Side-chain swaps in a nanobody against a winged helix-turn-helix protein

The target was a winged helix-turn-helix domain-containing protein from Bacteroidales.

Target sequence: MMDREVIGLNAGLVWNALNNSEEKLTLKGLKKVTKLKDKELYAAIGWLSREDKISIEEVEGGDLLIGLI

Starting nanobody, numbered sequentially along the chain: QVQLVESGGALVQPGGSLRLSCAASGFTGDSSRERWYRQAPGKEREWVAGISHTSGRKSYEDSVEGRFTISRDDARNTVYLQMNSLKPEDTAVYYCTKTIFPPHPFSADEYWGQGTQVTVSS

Structure prediction before any mutation:
Amino acid sequence: MMDREVIGLNAGLVWNALNNSEEKLTLKGLKKVTKLKDKELYAAIGWLSREDKISIEEVEGGDLLIGLI
Amino acid sequence: QVQLVESGGALVQPGGSLRLSCAASGFTGDSSRERWYRQAPGKEREWVAGISHTSGRKSYEDSVEGRFTISRDDARNTVYLQMNSLKPEDTAVYYCTKTIFPPHPFSADEYWGQGTQVTVSS
């Protein structure tokens, strides 16, 4: 069940993946590193965006490029 | 006791340079990120630059990229903001922040300094 606690845990995973990376990561890259499913990943990104922790850019091919601000 | 103290703010002429410092105490861990924000009178606070403790990756707001450089001195637990080619629109109170994202699920601990005034005027 995906509730506030699970979303917060997943946000922590995404944040750490970004913080440990020398480069911004695409959604595809984040899925590989975090092993989160699409729903889990998007919710975590929404959480981090609400907290003003990330930048989100659209790149060629329609993927998103995500980094810590 | 986590504490951040900014220093280095001053009055400078356009085109001048300043280096801001943010000394931190009580911090540990690899999962932290340091940032600079600024707030001009009557405006919302805006992000300026960030650096990851773990990866060393740096990022900048578009209007300061190429002019400002964020850096760290791990031995002194201090983050710097080197500001070159200063413009009147850079006038603001500058704040350093440190975010520690613990293995906890809910939210990062975010810490702020009291700010240091930078004024760019003729």

All structures and outcomes described here were predicted by computer, and none came from a binding experiment.

1. F101->Y, in the binder's CDR3, ranked higher than the starting design. With phenylalanine, the nanobody could not be placed reliably on the target, so there were no old contacts to compare. The tyrosine lay against the target's helical residues G12, W15 and L48, with a hydrogen bond to E51 and another from its own backbone to N16. Since the swap added only a hydroxyl, that group probably helped fix the ring in one orientation. This variant became the reference, the design on which the next swap was made and against which it was judged.

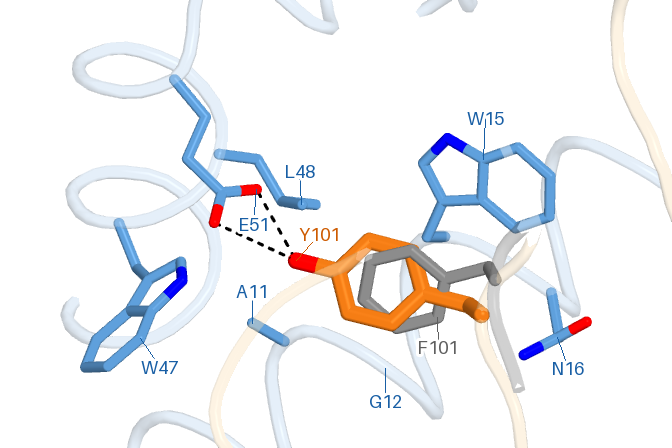
F101->Y near target G12, W15, N16, L48 and E51, with the old side chain in gray, the new one in orange and target residues in blue. In every panel, a dashed line is a polar contact in that particular model; a bond that most other predictions lack is treated as absent in the text.

2. R57->L, in CDR2, left the ranking about where it was. The arginine had rested against the target's loop residues E22 and E23 and hydrogen-bonded to the backbone of target L68. Leucine kept the loop contacts and gave up both the bond and the charge, which suggested that covering the loop was a large part of this position's job. The reference kept R57.

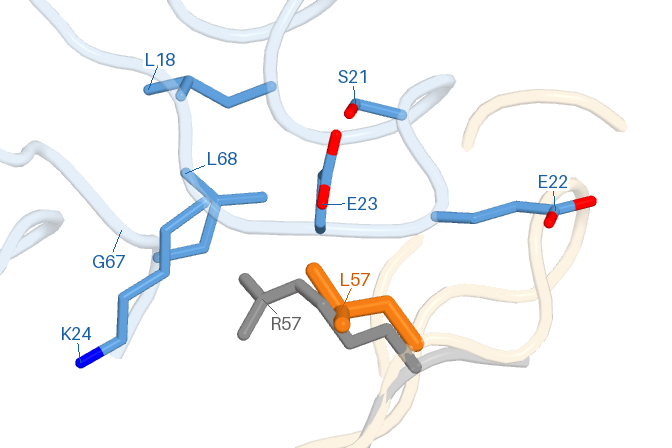
R57->L with target E22, E23, K24 and L68.

3. With E110->K in CDR3, the design ranked far lower. The glutamate had formed a salt bridge with target K53, and the variant had no dependable binding pose. Reversing the charge would put two lysines close together, likely turning an attraction into a repulsion.

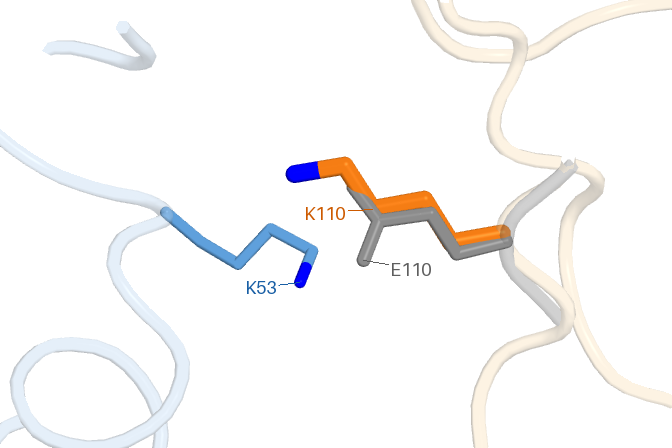
E110->K beside target K53, with the variant laid onto the reference pose.

4. Y101->L ranked lower than the reference. The binder's tyrosine had combined contact with target G12, W15 and L48 with a hydrogen bond to E51, whereas leucine left the placement of the nanobody uncertain. Neither leucine nor the original phenylalanine has a polar tip, so hydrophobic bulk alone seemed insufficient here. Y101 stayed.

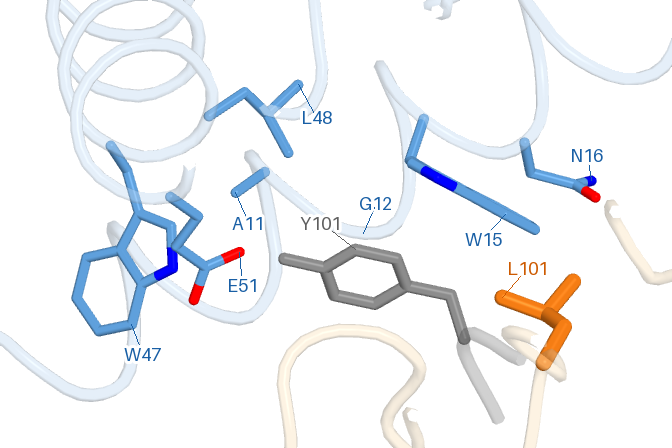
Y101->L among target G12, W15, N16, L48 and E51.

5. The CDR2 swap R57->K ranked far lower. Where arginine had reached target E22, E23 and the L68 backbone, lysine gave no trustworthy model of the complex. Keeping a positive charge near the two glutamates was evidently not enough. Losing the L68 hydrogen bond could not be the whole reason either, because leucine had lost it at no apparent cost, and the size of the drop remained unexplained.

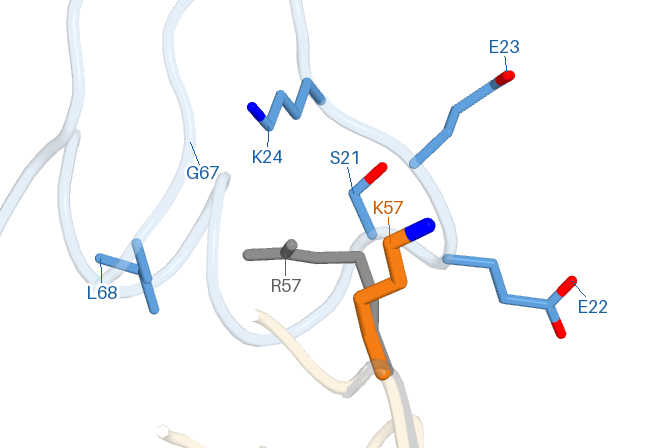
R57->K with target E22, E23, K24 and L68.

6. R33->K, in CDR1, produced a much lower-ranking variant. The arginine had lain along target W15 and L68 while hydrogen-bonding to the backbone of L68 and I69. With lysine, no convincing pose emerged. Arginine's flat guanidinium group can cover a surface and donate hydrogen bonds in several directions at once, a combination that lysine's single amine probably could not reproduce.

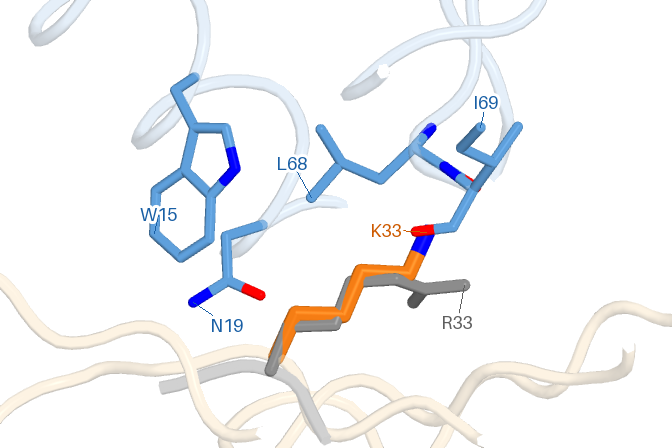
R33->K superimposed on the reference pose, near target W15, N19, L68 and I69.

7. With R57->F, the design ranked far higher. Phenylalanine gave up the hydrogen bond to the target's L68 backbone but extended the contact along the loop from E22 and E23 to K24. The binder's S55 also gained contact with target S21. Given the level result for leucine and the steep fall for lysine, a broad, rigid ring seemed to fit this loop best, plausibly because glutamate and lysine side chains offer hydrocarbon stems to lean on. This variant, carrying F101->Y/R57->F, became the reference.

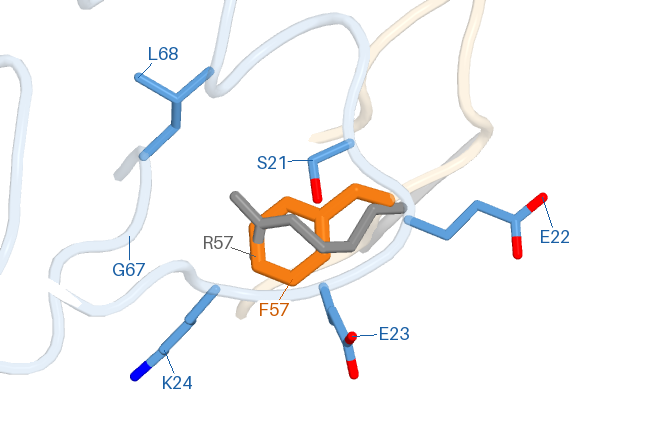
R57->F with target S21, E22, E23, K24 and L68.

8. S52->Y, in CDR2, ranked far below the new reference. The serine had sat against target N19 and hydrogen-bonded to it, while the tyrosine variant could not be positioned with confidence. Tyrosine also has a hydroxyl, but carries it much farther from the backbone, on a ring for which there was probably no room.

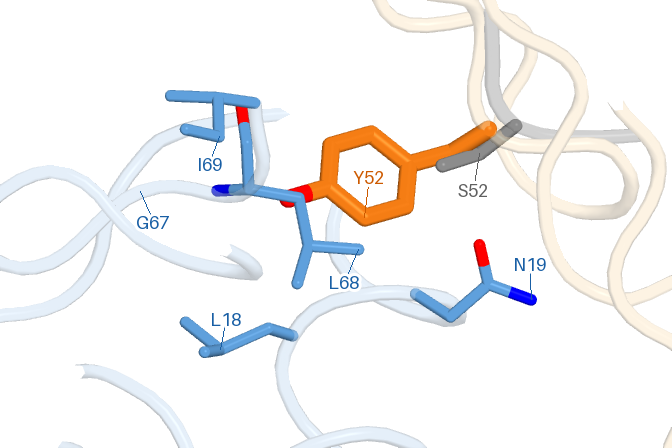
S52->Y laid onto the reference pose, near target L18, N19, L68 and I69.

9. The variant with R35->L in CDR1 ranked lower. Arginine had hydrogen-bonded to the backbone of target D52 and I69 and leaned on K53 and I69, although this put its charge close to that of K53. Leucine only grazed I69, and the binder's E110 picked up some packing against K53. The lost bonds and reach apparently outweighed any relief from separating two positive charges.

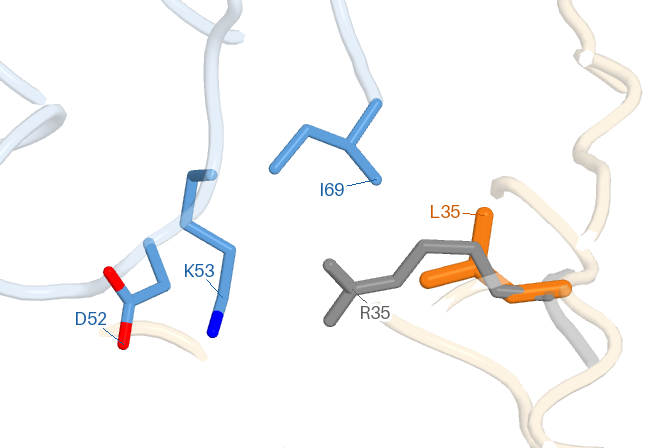
R35->L with target D52, K53 and I69.

10. S31->M, in CDR1, lowered the ranking. Both residues hydrogen-bonded to target N19 through the binder's backbone, an interaction that needs no particular side chain. Methionine added no new contact, and the contacts gave no clear reason for the decline.

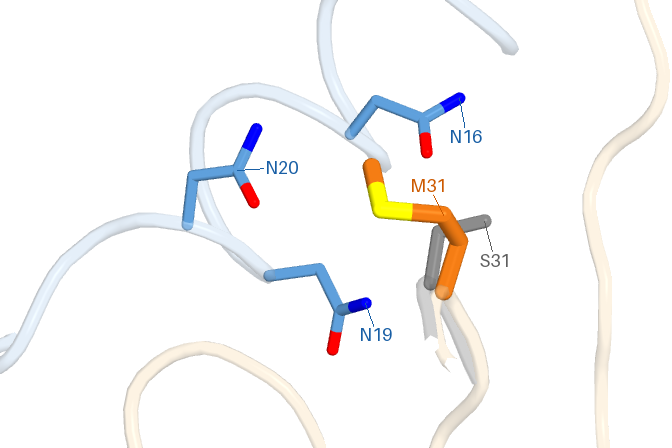
S31->M near target N16, N19 and N20.

11. With S52->F in CDR2, the variant ranked far lower. The serine's close fit and hydrogen bond to target N19 gave way to an unresolved binding pose. Phenylalanine and tyrosine had now fared alike, which pointed to the bulk of the ring as the likely problem, with or without a hydroxyl.

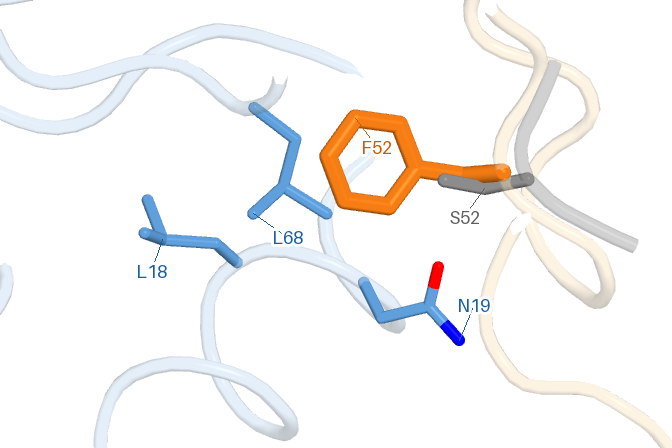
S52->F overlaid on the reference pose, beside target L18, N19 and L68.

12. H104->Y, in CDR3, ranked lower. Histidine had made only glancing contact with target L9, and tyrosine did the same. The larger ring found nothing more to hold, but these contacts did not explain why it fell behind.

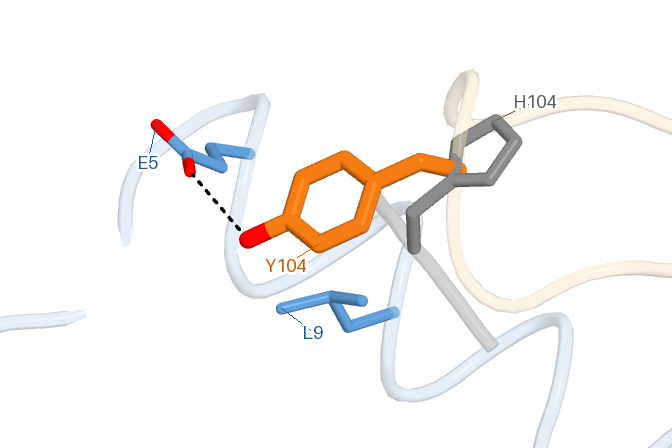
H104->Y near target E5 and L9.

13. The CDR2 swap S55->T ranked much lower. Serine had nestled against target N20, S21 and E22, hydrogen-bonding to the backbone of both N19 and S21. Threonine kept the packing and the S21 bond but lost the one to N19. Nearby, binder S52 lost its packing against N19 and gained a bond to that residue's backbone, and binder S31 gained one to target N16. The extra methyl group may have nudged a tightly fitted CDR2 out of position.

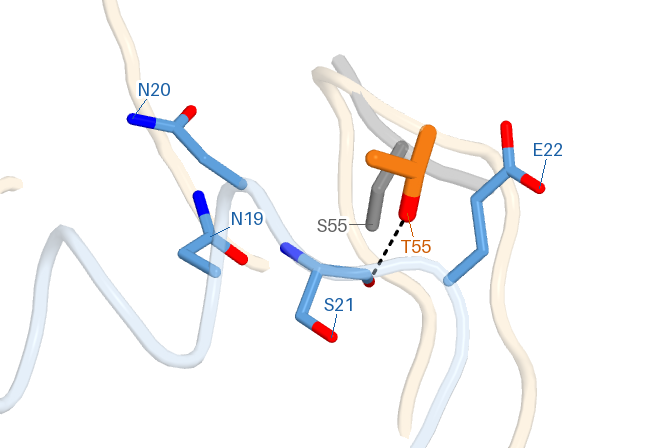
S55->T with target N19, N20, S21 and E22.

14. R33->V, in CDR1, sent the design far down the ranking. The arginine had engaged target W15, L68 and I69, and with valine the nanobody had no well-defined placement. A short, branched hydrocarbon cannot supply side-chain hydrogen bonds to the target's backbone. Together with the lysine result, this suggested that the position needed both arginine's length and its particular head group.

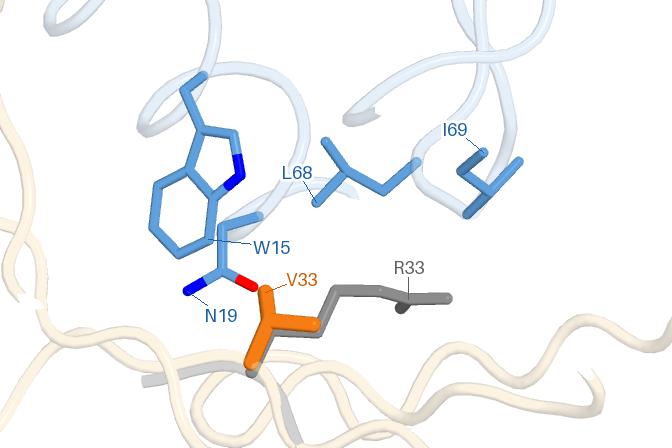
R33->V laid onto the reference pose, near target W15, N19, L68 and I69.

15. P105->L, in CDR3, ranked about level with the reference. Proline had rested on the target's helical residues E5 and L9. Leucine merely brushed L9, while the neighboring binder residue F106 gained contact with target W47, so the loss and the gain may have offset each other. The reference kept P105.

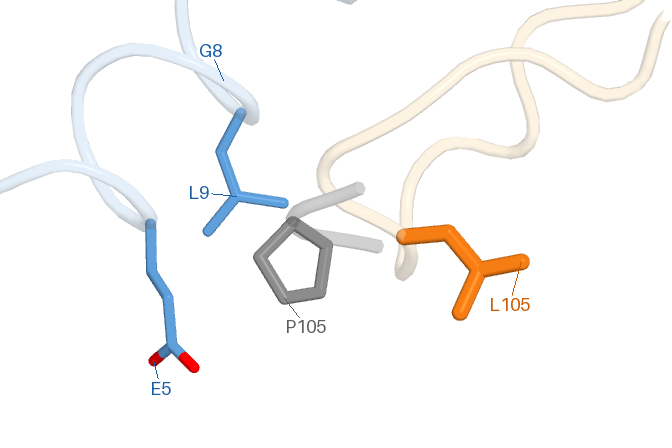
P105->L with target E5, G8 and L9.

16. The variant carrying E110->W in CDR3 ranked far lower. Tryptophan lay against target K53 but could not replace the salt bridge. The binder's Y101 also lost its backbone bond to target N16 and its contact with L48. In exchange, binder S31 bonded to N16, binder F106 reached target W47, and binder R35 no longer held its charge close to K53. As both lysine and tryptophan were very costly here, the negative charge probably helped hold CDR3 in place.

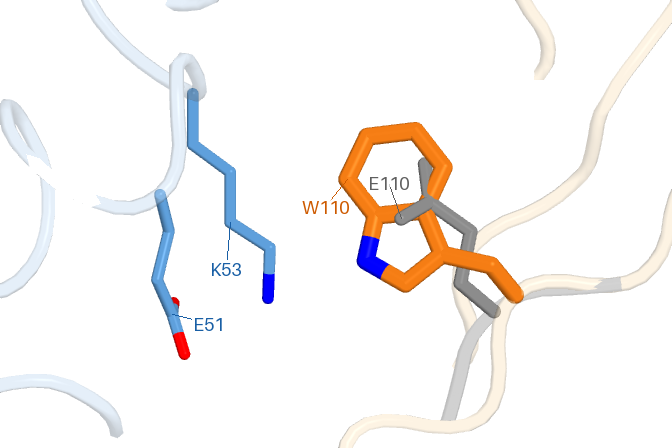
E110->W beside target E51 and K53.

17. A108->S, in CDR3, made no real difference to the ranking. Alanine and serine each just skimmed target E51 and K53, and the added hydroxyl found no hydrogen-bond partner on the target. The swap was not carried forward.

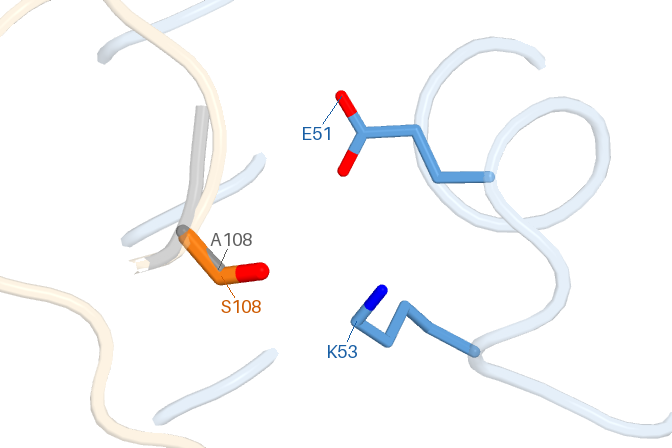
A108->S near target E51 and K53.

18. With P105->W in CDR3, the ranking was essentially unchanged. Proline's contacts with target E5 and L9 shrank to a light touch on L9, despite the size of the new side chain. Three quite different residues had now ranked alike here, so the position seemed to contribute little. Proline was retained.

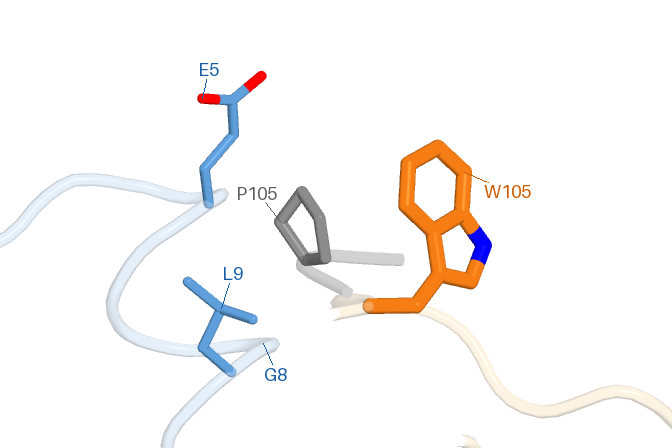
P105->W with target E5, G8 and L9.

19. T54->R, in CDR2, ranked higher. Threonine and arginine both made only marginal contact with target N20, so direct contacts did not account for the gain. A longer-range attraction to the target's acidic E22 and E23 was one possibility, though no salt bridge appeared in the model. This variant became the reference.

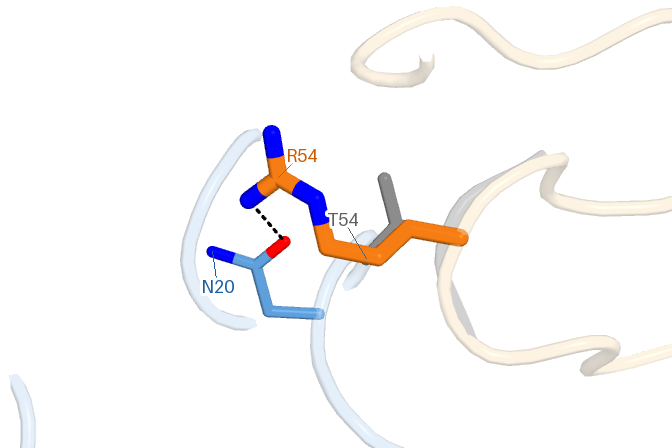
T54->R beside target N20.

The best design overall carried F101->Y/R57->F/T54->R. It ranked far higher than the start and had a confidently predicted interface.

Final sequence: QVQLVESGGALVQPGGSLRLSCAASGFTGDSSRERWYRQAPGKEREWVAGISHRSGFKSYEDSVEGRFTISRDDARNTVYLQMNSLKPEDTAVYYCTKTIYPPHPFSADEYWGQGTQVTVSS

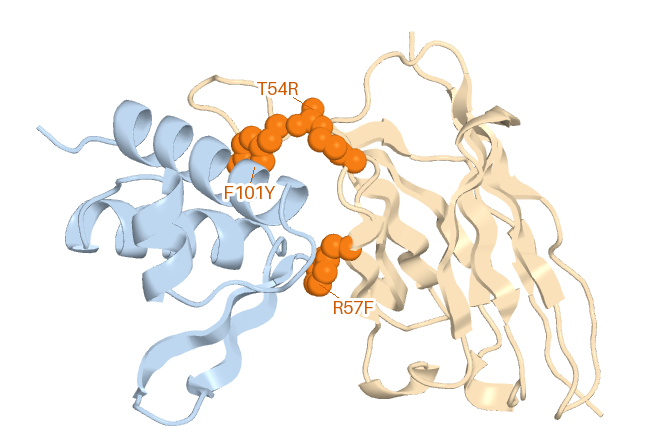
The whole final complex, with the target in pale blue, the binder in pale orange and the swapped side chains R54, F57 and Y101 as orange spheres.

The predictions favored a binder with two well-placed aromatic residues. Position 101 wanted tyrosine against target G12, W15 and L48, with a hydroxyl available for bonding; its partner was target E51 at first and target W47 in the final model. Position 57 did best with phenylalanine across the target's E22 to K24 loop.

Around those rings, the predictions favored specific polar side chains on the binder: arginine at 33 and 35 to reach the target backbone at L68, I69 and D52, glutamate at 110 opposite target K53, and small serines at 52 and 55 along the target's N19 to E22 stretch. Arginine was preferred at 54, for no clear structural reason. The final model also paired binder W47 with target I69, S59 with the target's L68 backbone, T99 with target W15 and S107 with target E51, although no variant tested those positions.

For predicted binding, the swaps to avoid were rings at binder position 52, threonine at 55, lysine at 57, leucine at 101, and those that removed R33, R35 or the negative charge at 110. Larger residues at 31 and 104 also ranked lower, while 105 and 108 tolerated what was tried without benefiting. Chemical similarity was a poor guide to safety on this target, since R33->K, R57->K and S55->T each ranked far lower than the reference.